The target is a winged helix DNA-binding protein from Rhodobacterales.

Target sequence: MPASSRLGSLIDRLSRLHAAARRRPGLSDAQLSALDYLDQANAFSRSPSAVADYLDATRGTVSQTLRALARKGLIVAAEDPADRRSLRYDLTAKGRAMLRTRTELADHGGTLEAALGDLVARMIAARGGRSFGICGTCRFHQVLEDGSHRCGLLGLALAVPETTRICREHAA

Starting minibinder: GLSIAEQRRLLDEFRPAFRRLFDAVRAAGGTDWEAEPDFDFVWDAFASEFRRVLHEADSEEEARRAFEETALRFLLEEAQ

In silico complex, binder last:
């Protein structure tokens, strides 16, 4: 087996430092990660299976995590307006408050984010998965003649704030 | 290709068919599935993957064939 690389060691150490910096009393790391994802996800990417896919977590783990967040009043289940049989989870005001006071990471010009994003995308591609991505950079994202935004894959209108959010169906 | 309306109509048709397969796999035993929450989870996961197939399908017949070829396999993989 190859020895641990310096990059791999740095990623491990960064992960531990980041988790420690964002810790909240009464929330596990899994709960905080799910809450953070739901805050960034567009309206079509807030289902339990989307959370499981993004966090690389099992169905049972995600079910337990979301139930715990709901019991704490941090998220609420809602029906998808386009398909009332589908559930999504939205943050409550209390849930958003848990995310307000986080340490900002320094990133001059977005260079670090771009490099880490490329690395994540390559790792996902190597195992045959699809990466999530920002809606506005998706090949299905459309700007119509009247200036409105639309998702060509799902056939749904997109409010402008949604175009800066994470989408499960993203394709470059 | 299929219009968005046709794609939605097909998904609405496929969901109860997928439910019948889910129920059969659960009845065969060896799963830890509960009827409603686990069906919703597995359907949502399948539908997410299947939407790309619908988007690329040339006809309704092609879409139906793809559903018949993939739905049970997906369920058996999720049951493991």
């Amino acid at each position: 087996m190859p020895a641990s690389s310096r990059l791999g060691s740095l990623i491990d150490r960064l992960s531990r430092l980041h988790a420690a910096a964002r810790r909240r009393p009464g929330l596990s790391d899994a709960q905080l990660s799910a809450l953070d994802y739901l805050d960034q996800a567009n309206a079509f990417s807030r289902s339990p299976s989307a959370v499981a896919d993004y966090l690389d977590a099992t169905r049972g783990t995600v079910s337990q995590t979301l139930r715990a967040l709901a019991r704490k009043g941090l998220i609420v289940a809602a029906e998808d307006p386009a398909d009332r049989r589908s559930l999504r989870y939205d943050l409550t005001a209390k849930g958003r408050a848990m995310l307000r006071t986080r340490t900002e990471l320094a990133d001059h010009g977005g260079t670090l984010e771009a490099a880490l994003g490329d690395l994540v995308a390559r790792m996902i591609a190597a195992r045959g998965g699809r990466s999530f991505g920002i809606c506005g950079t998706c090949r299905f994202h459309q700007v119509l003649e009247d200036g409105s935004h639309r998702c060509g894959l799902l056939g749904l209108a997109l409010a402008v704030p949604e175009t800066t959010r994470i989408c499960r169906e993203h394709a470059a | 290709g299929l219009s968005i309306a046709e794609q939605r109509r097909l998904l609405d048709e496929f969901r109860p068919a997928f439910r019948r397969l889910f129920d059969a796999v659960r009845a065969a035993g060896g799963t830890d599935w509960e009827a409603e929450p686990d069906f919703d989870f597995v359907w949502d996961a399948f539908a997410s993957e299947f939407r790309r197939v619908l988007h690329e399908a040339d006809s309704e017949e092609e879409a139906r064939r793809a559903f018949e070829e993939t739905a049970l396999r997906f369920l058996l993989e999720e049951a493991q």

All structures and binding effects described here come from computation, not measurement.

Round 1 makes the edits Asp40Glu and Ala45Leu in the second helix of the starting binder, which serves as the reference. Predicted affinity falls. Position 40 only grazes target Arg85 with either acid, while Leu45 rests against target Ser49, which alanine merely brushed. Nearby, binder Ser48 loses its hydrogen bond to target Arg168 and binder Arg52 leaves target Phe140, so the added bulk may unsettle its neighbours.

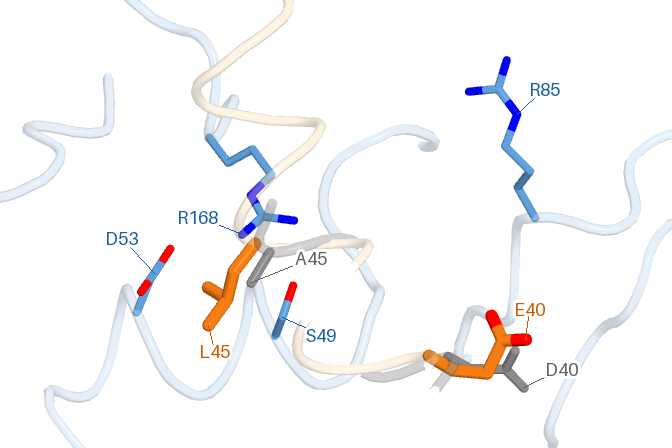
Ala45Leu and Asp40Glu near target Ser49, Arg85 and Arg168, with old side chains gray, new ones orange and target residues blue. Throughout, dashed lines are the polar contacts of just the one model drawn; the discussion ignores those that don't recur across predictions.

Round 2 pairs Phe41Val with Ala45Met, and predicted affinity falls sharply. In the reference, binder Phe41 lies against target Pro48, Ser49, Ala52 and Arg59. The variant docks differently, with Val41 on target Pro48 and Ser63, and Met45 on target Pro48, Arg59 and Val62. Methionine may be taking over space that the ring vacates.

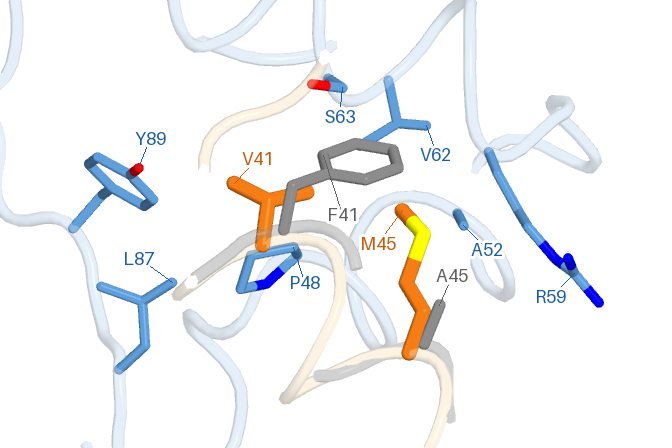
Phe41Val and Ala45Met near target Pro48, Arg59, Val62 and Ser63, with the old binder laid onto the new pose.

Round 3 tries Arg15Ala in the first helix and Arg51Asn in the second. Predicted affinity is about unchanged, and the reference stays. Alanine gives up packing against target Arg85 but also removes a like charge beside it. Asn51 keeps the contact with target Leu154, adds Leu153 and hydrogen-bonds to Glu169. Gains and losses may cancel.

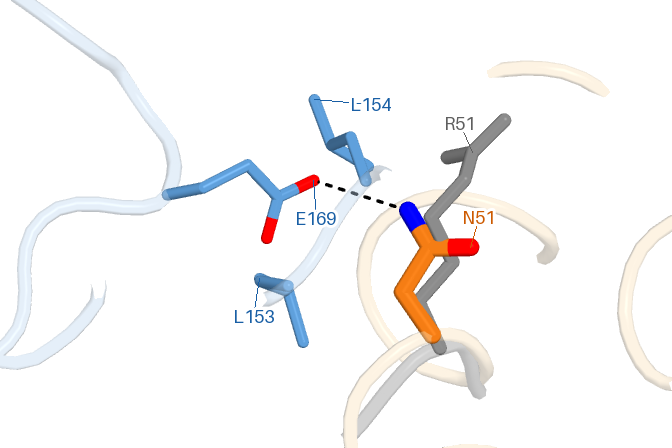
Arg51Asn with target Leu153, Leu154 and Glu169.

In round 4, Ser48Gly with Arg51Glu is expected to reduce affinity greatly. The reference uses Ser48 to hydrogen-bond to target Arg168 and Glu169, and Arg51 to cover target Leu154. The variant cannot be placed reliably, so any explanation is tentative: glycine removes the hydroxyl and can loosen a helix, while glutamate could repel target Glu169.

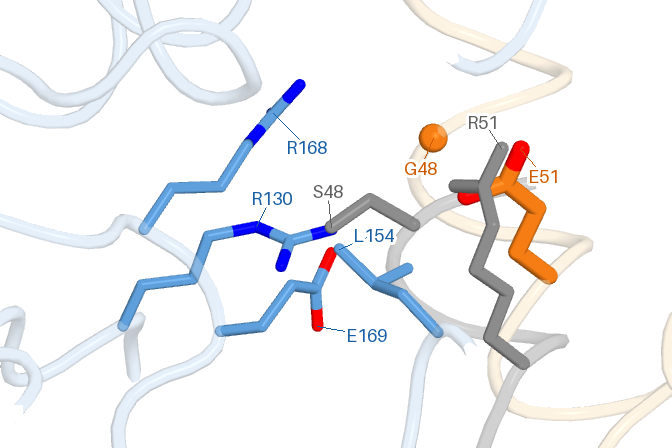
Ser48Gly and Arg51Glu with target Leu154, Arg168 and Glu169.

Round 5 combines Asp12Met and Phe41Trp. Predicted affinity falls a long way. Met12 loses the salt bridge to target Arg85. Trp41 keeps the phenylalanine's partners and reaches target Val62, but binder Asp38 and Asp44 no longer sit snugly against target Arg59 and Ser49, respectively. The larger ring may push its neighbours away, though the two edits are not separated.

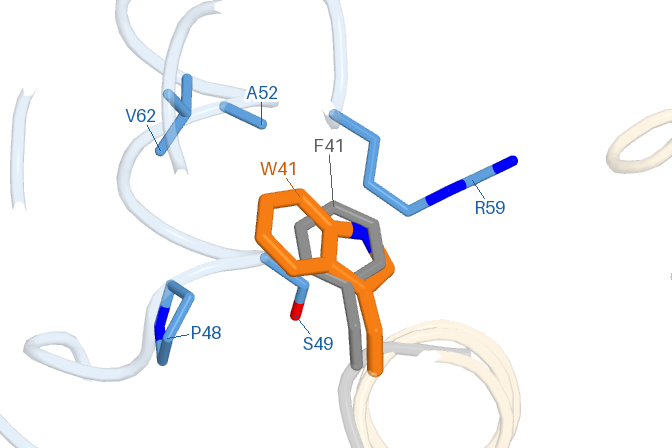
Phe41Trp among target Pro48, Ser49, Ala52, Arg59 and Val62.

Round 6 brings Arg51Ser and Glu56Gln, with a steep fall in predicted affinity. In the reference, Arg51 leans on target Leu154 and Glu56 hardly reaches target Arg139. No dependable binding mode emerges for the variant. Serine may be too short to cover the leucine as arginine and asparagine do.

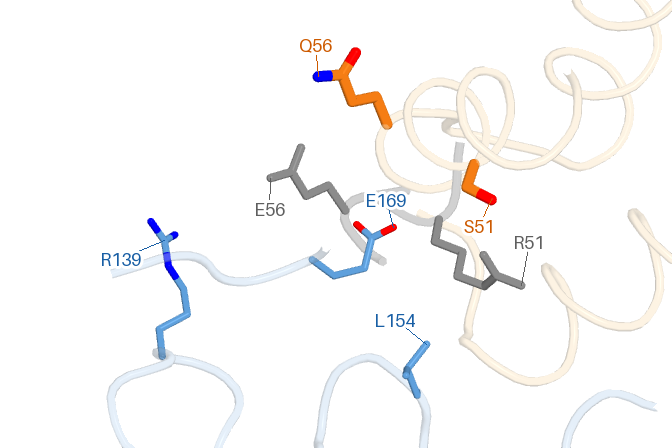
Arg51Ser and Glu56Gln with target Arg139, Leu154 and Glu169.

The edits of round 7, Asp40Asn and His55Arg, are expected to reduce affinity substantially. Position 40 remains marginal. Binder His55 lies against target Phe140 and Leu153, whereas Arg55 keeps only Phe140 and brings a positive charge close to target Arg139. Binder Ile4 also shifts from target Gly155 to Leu153, and binder Asp38 loses its packing with target Arg59. Repulsion and poorer coverage of the nonpolar patch are plausible causes.

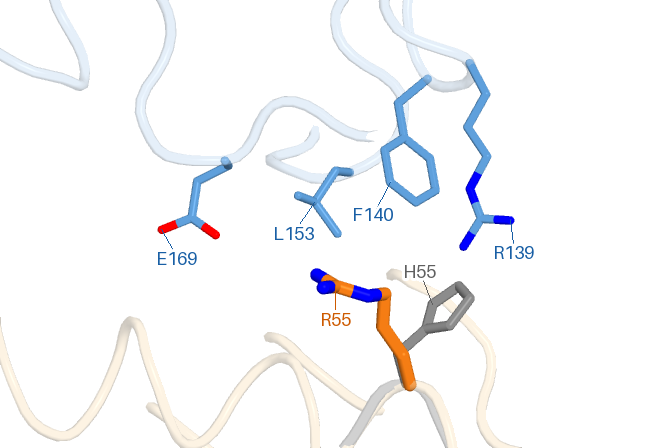
His55Arg near target Arg139, Phe140 and Leu153, with the old binder laid onto the new pose.

Round 8 introduces Asp44Thr and Arg52Met, and predicted affinity falls heavily. Binder Asp44 hydrogen-bonds to target Ser47 and Ser49 and forms a salt bridge with Arg168, while binder Arg52 touches target Phe140. The variant settles elsewhere, with Thr44 against target Ala77, Leu87, Arg88 and Tyr89, and Met52 without a lasting partner. Losing the carboxylate's network may remove an anchor for the original pose.

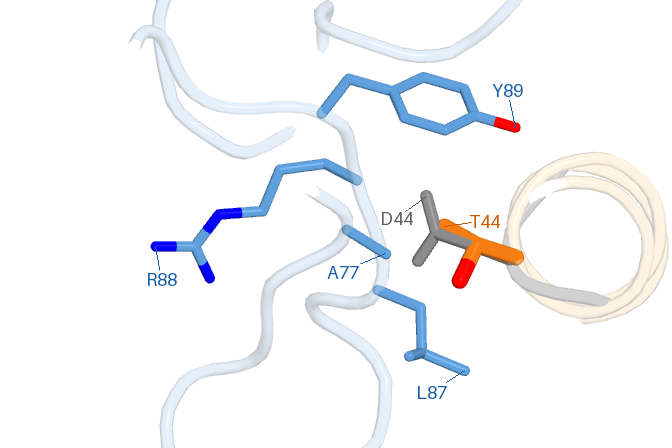
Asp44Thr near target Ala77, Leu87, Arg88 and Tyr89, with the old binder laid onto the new pose.

Round 9 tests Ser48Tyr with Glu49Asp. There is a large fall in predicted affinity, and the binder's placement becomes uncertain. Binder Glu49 only skims target Arg130 in the reference, but binder Ser48 fits closely against target Arg168 and bonds to it and Glu169. A tyrosine ring may not fit that polar spot, and aspartate is also less favorable in a helix than glutamate.

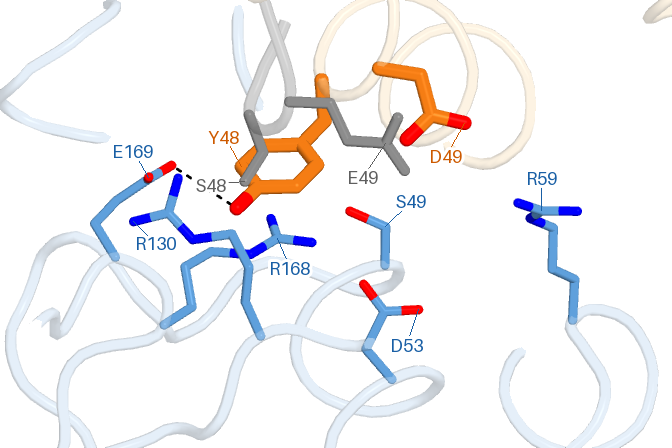
Ser48Tyr and Glu49Asp with target Arg130, Arg168 and Glu169.

Round 10 edits the first helix with Arg8Asp and Arg15Gln. Predicted affinity falls sharply, with no trustworthy pose to inspect. In the reference, Arg8 hydrogen-bonds to the backbone of target Leu154 and Gly155, and Arg15 lies along target Arg85. Aspartate has neither arginine's reach nor its hydrogen-bond donors. Since round 3 tolerates the loss of Arg15, position 8 is the likelier cause.

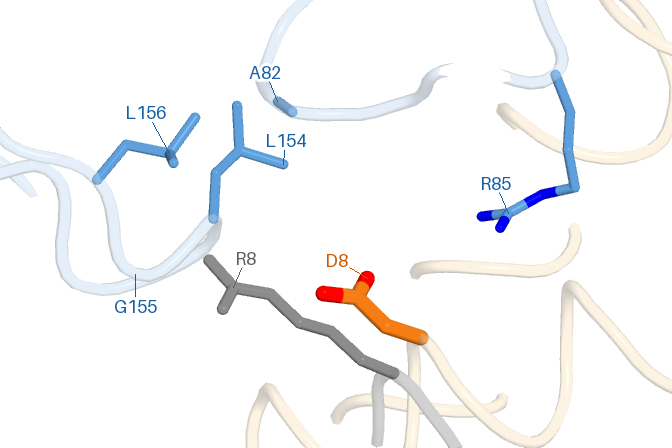
Arg8Asp with target Leu154, Gly155 and Leu156.

In round 11, Phe41Leu and Asp44Ala are expected to reduce affinity severely. The variant has no convincing docked position. Leucine replaces the flat ring lying on the target's Pro48 patch, and alanine cannot bond to target Ser47, Ser49 and Arg168 as the aspartate side chain does. Two neighbouring anchors are probably weakened at once.

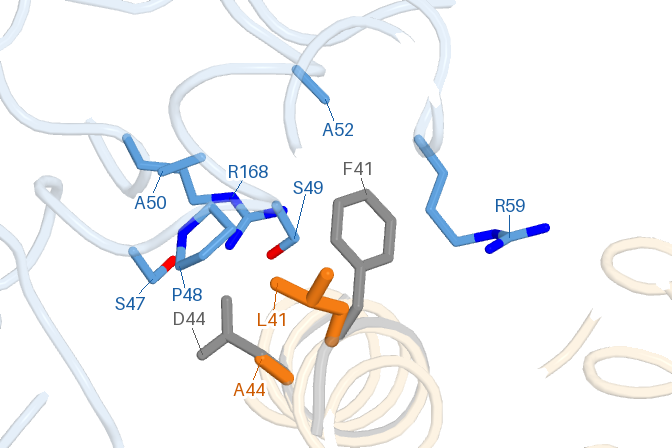
Phe41Leu and Asp44Ala near target Ser47, Pro48, Ser49 and Arg168, with the variant laid onto the earlier design's pose.

Round 12 makes Asp38Glu and Ala45Thr, and predicted affinity falls. Glu38 preserves both the packing and the salt bridge with target Arg59. Thr45, like alanine, makes only glancing contact with target Ser49 and Arg168. The contacts do not explain this loss.

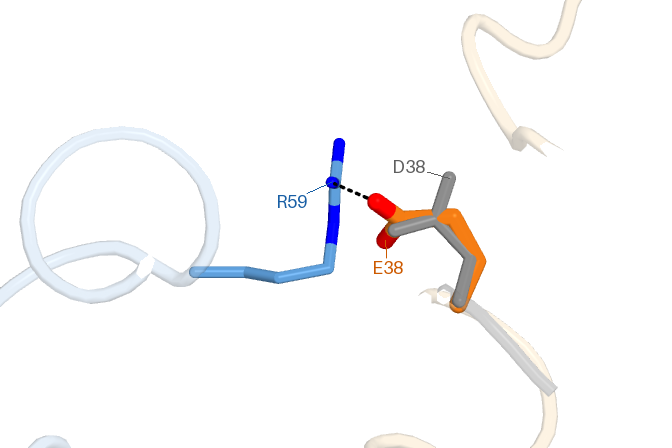
Asp38Glu beside target Arg59.

Round 13 couples Asp38Gln with Phe41Tyr, a pair expected to reduce affinity. Gln38 still lies against target Arg59 but has no charge for a salt bridge. Tyr41 loses target Ala52, and binder Asp44 sits less closely on target Ser49. Either the missing charge or the ring's extra hydroxyl could be responsible.

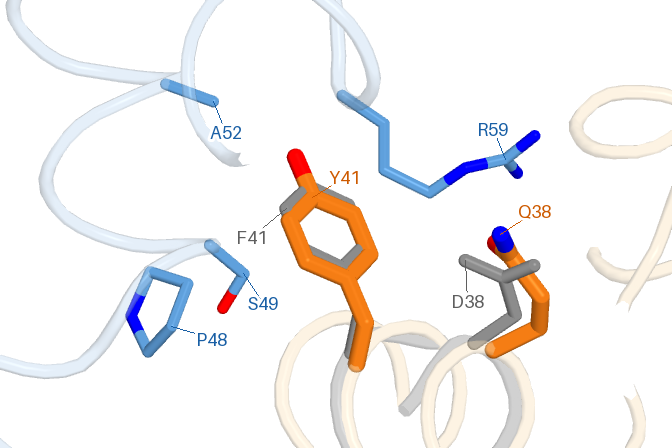
Phe41Tyr and Asp38Gln with target Pro48, Ser49, Ala52 and Arg59.

With Trp33Tyr, in the loop before the second helix, and Asp38Ser, round 14 sees predicted affinity fall steeply. Neither new side chain holds on to the target, so Trp33's light touch and Asp38's salt bridge at target Arg59 both disappear. Binder Asp32 loses its own bridge to that arginine, and binder Pro37 comes against it instead. Leaving its charge without acidic partners is probably costly.

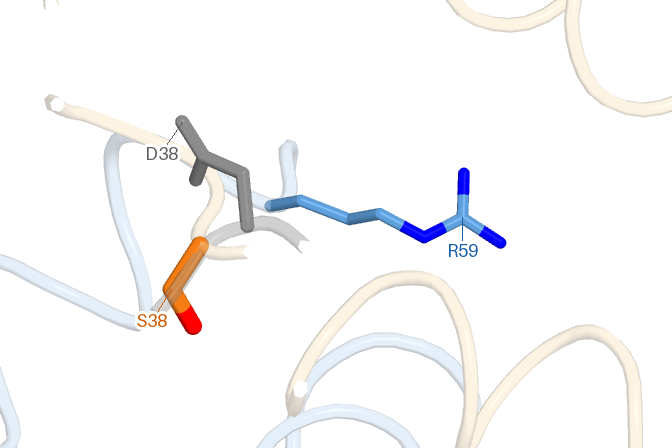
Asp38Ser beside target Arg59.

Round 15 tries Glu49Arg and His55Tyr. Predicted affinity rises, and both edits enter the new reference. Where Glu49 scarcely met target Arg130, Arg49 lies against it and forms a salt bridge with target Asp53, although the positive charges of target Arg130 and Arg168 are close. Tyr55 keeps histidine's partners, target Phe140 and Leu153, and its larger ring may cover them better. The salt bridge is the clearest addition, but either edit could supply the gain.

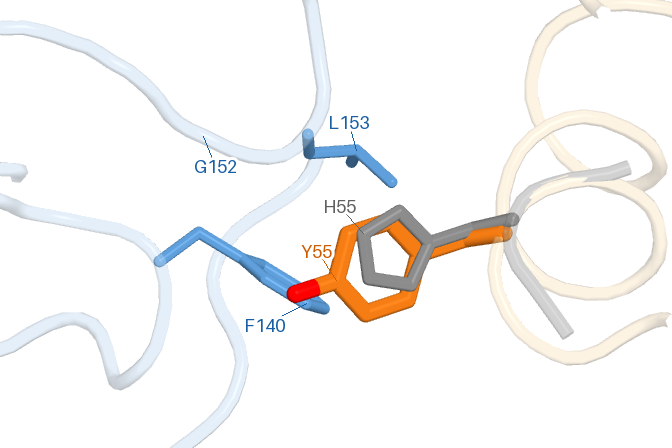
His55Tyr with target Phe140, Gly152 and Leu153.

Round 16 applies Asp38Asn and Arg52Ile to this reference, and predicted affinity falls. Asn38 offers target Arg59 a hydrogen bond in place of a salt bridge. Binder Arg52, though near target Arg130, now hydrogen-bonds to the backbone of target Glu169 and His170; isoleucine trades those bonds for contact with target Phe140. Both exchanges may contribute.

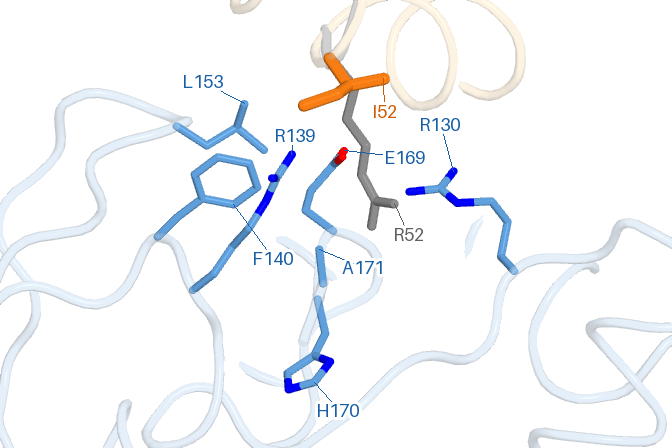
Arg52Ile with target Arg130, Phe140, Glu169 and His170.

In round 17, Asp12Ala and Val42Gln leave predicted affinity essentially level, and neither is kept. Ala12 loses the salt bridge to target Arg85. Gln42 just reaches target Arg59, where valine had no regular partner, and the backbone of binder Ala45 gains a hydrogen bond to target Ser49. The bridge is either minor or compensated, which suggests that tryptophan accounts for much of the loss in round 5.

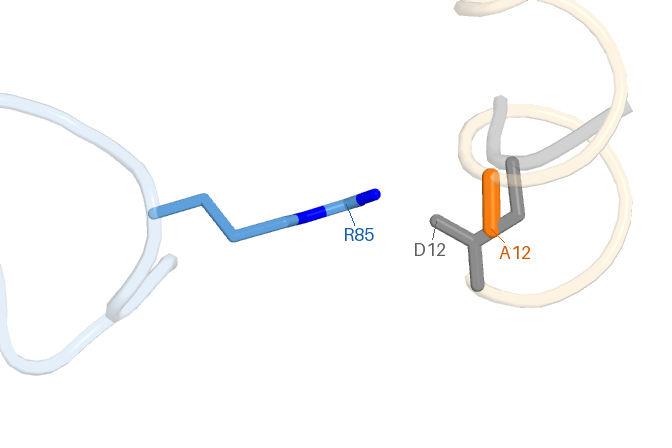
Asp12Ala beside target Arg85.

Round 18 introduces Pro37Glu and Val42Phe, early in the second helix. They are expected to enhance affinity, and both are carried forward. Neither old residue engages the target consistently. Glu37 now hydrogen-bonds to target Ser63 and forms a salt bridge with Arg67, while Phe42 rests on target Arg59, whose flat, charged group suits an aromatic neighbour. The backbone of binder Ala45 also bonds to target Ser49. The gain plausibly comes from widening the interface while keeping its centre intact, with each edit's share unknown.

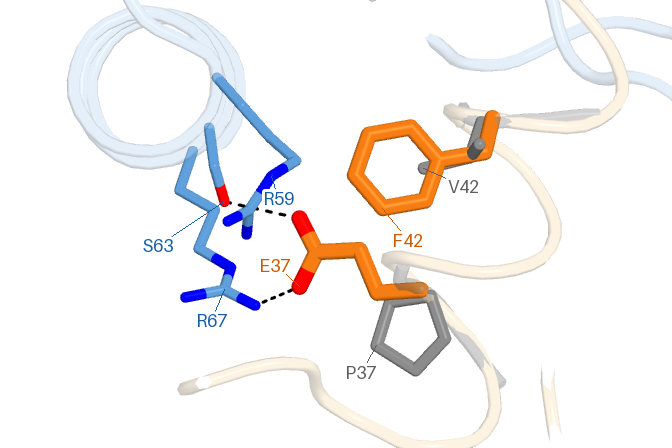
Pro37Glu and Val42Phe with target Arg59, Ser63 and Arg67.

The best design overall carries Pro37Glu, Val42Phe, Glu49Arg and His55Tyr. Its predicted affinity is far above that of the start, and its interface is modelled with confidence.

Final sequence: GLSIAEQRRLLDEFRPAFRRLFDAVRAAGGTDWEAEEDFDFFWDAFASRFRRVLYEADSEEEARRAFEETALRFLLEEAQ

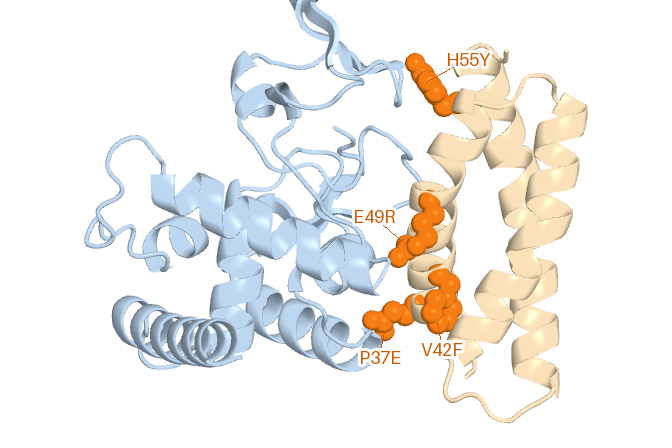
The whole final complex, with the target pale blue, the binder pale orange and the side chains that differ from the start as orange spheres.

The predictions favor a binder whose second helix carries most of the interface, though paired edits make each position's role an inference. At the centre, they favor phenylalanine at 41 for the target's Pro48 and Ala52 patch, aspartate at 44 for target Ser47, Ser49 and Arg168, and a small hydroxyl side chain at 48 for target Arg168 and Glu169. Alanine at 45 appears to leave these room.

On one flank, target Arg59 and Arg67 are best met by acids at binder positions 32, 37 and 38, preferably aspartate at 38, with an aromatic ring at 42. On the other, the predictions favor arginine at 49 for target Asp53, arginine or asparagine at 51 for target Leu154, and tyrosine at 55 for target Phe140 and Leu153. Binder Arg8 and Arg52 supply long hydrogen-bond donors to the target's backbone, while positions 12 and 15 seem more forgiving.

The binder changes to avoid are those that accompany predicted losses: resizing the side chain at 41 or 48, enlarging 45, neutralizing 38 or 44, removing the arginine at 8 or 52, placing serine or an acid at 51, and putting a positive charge at 55.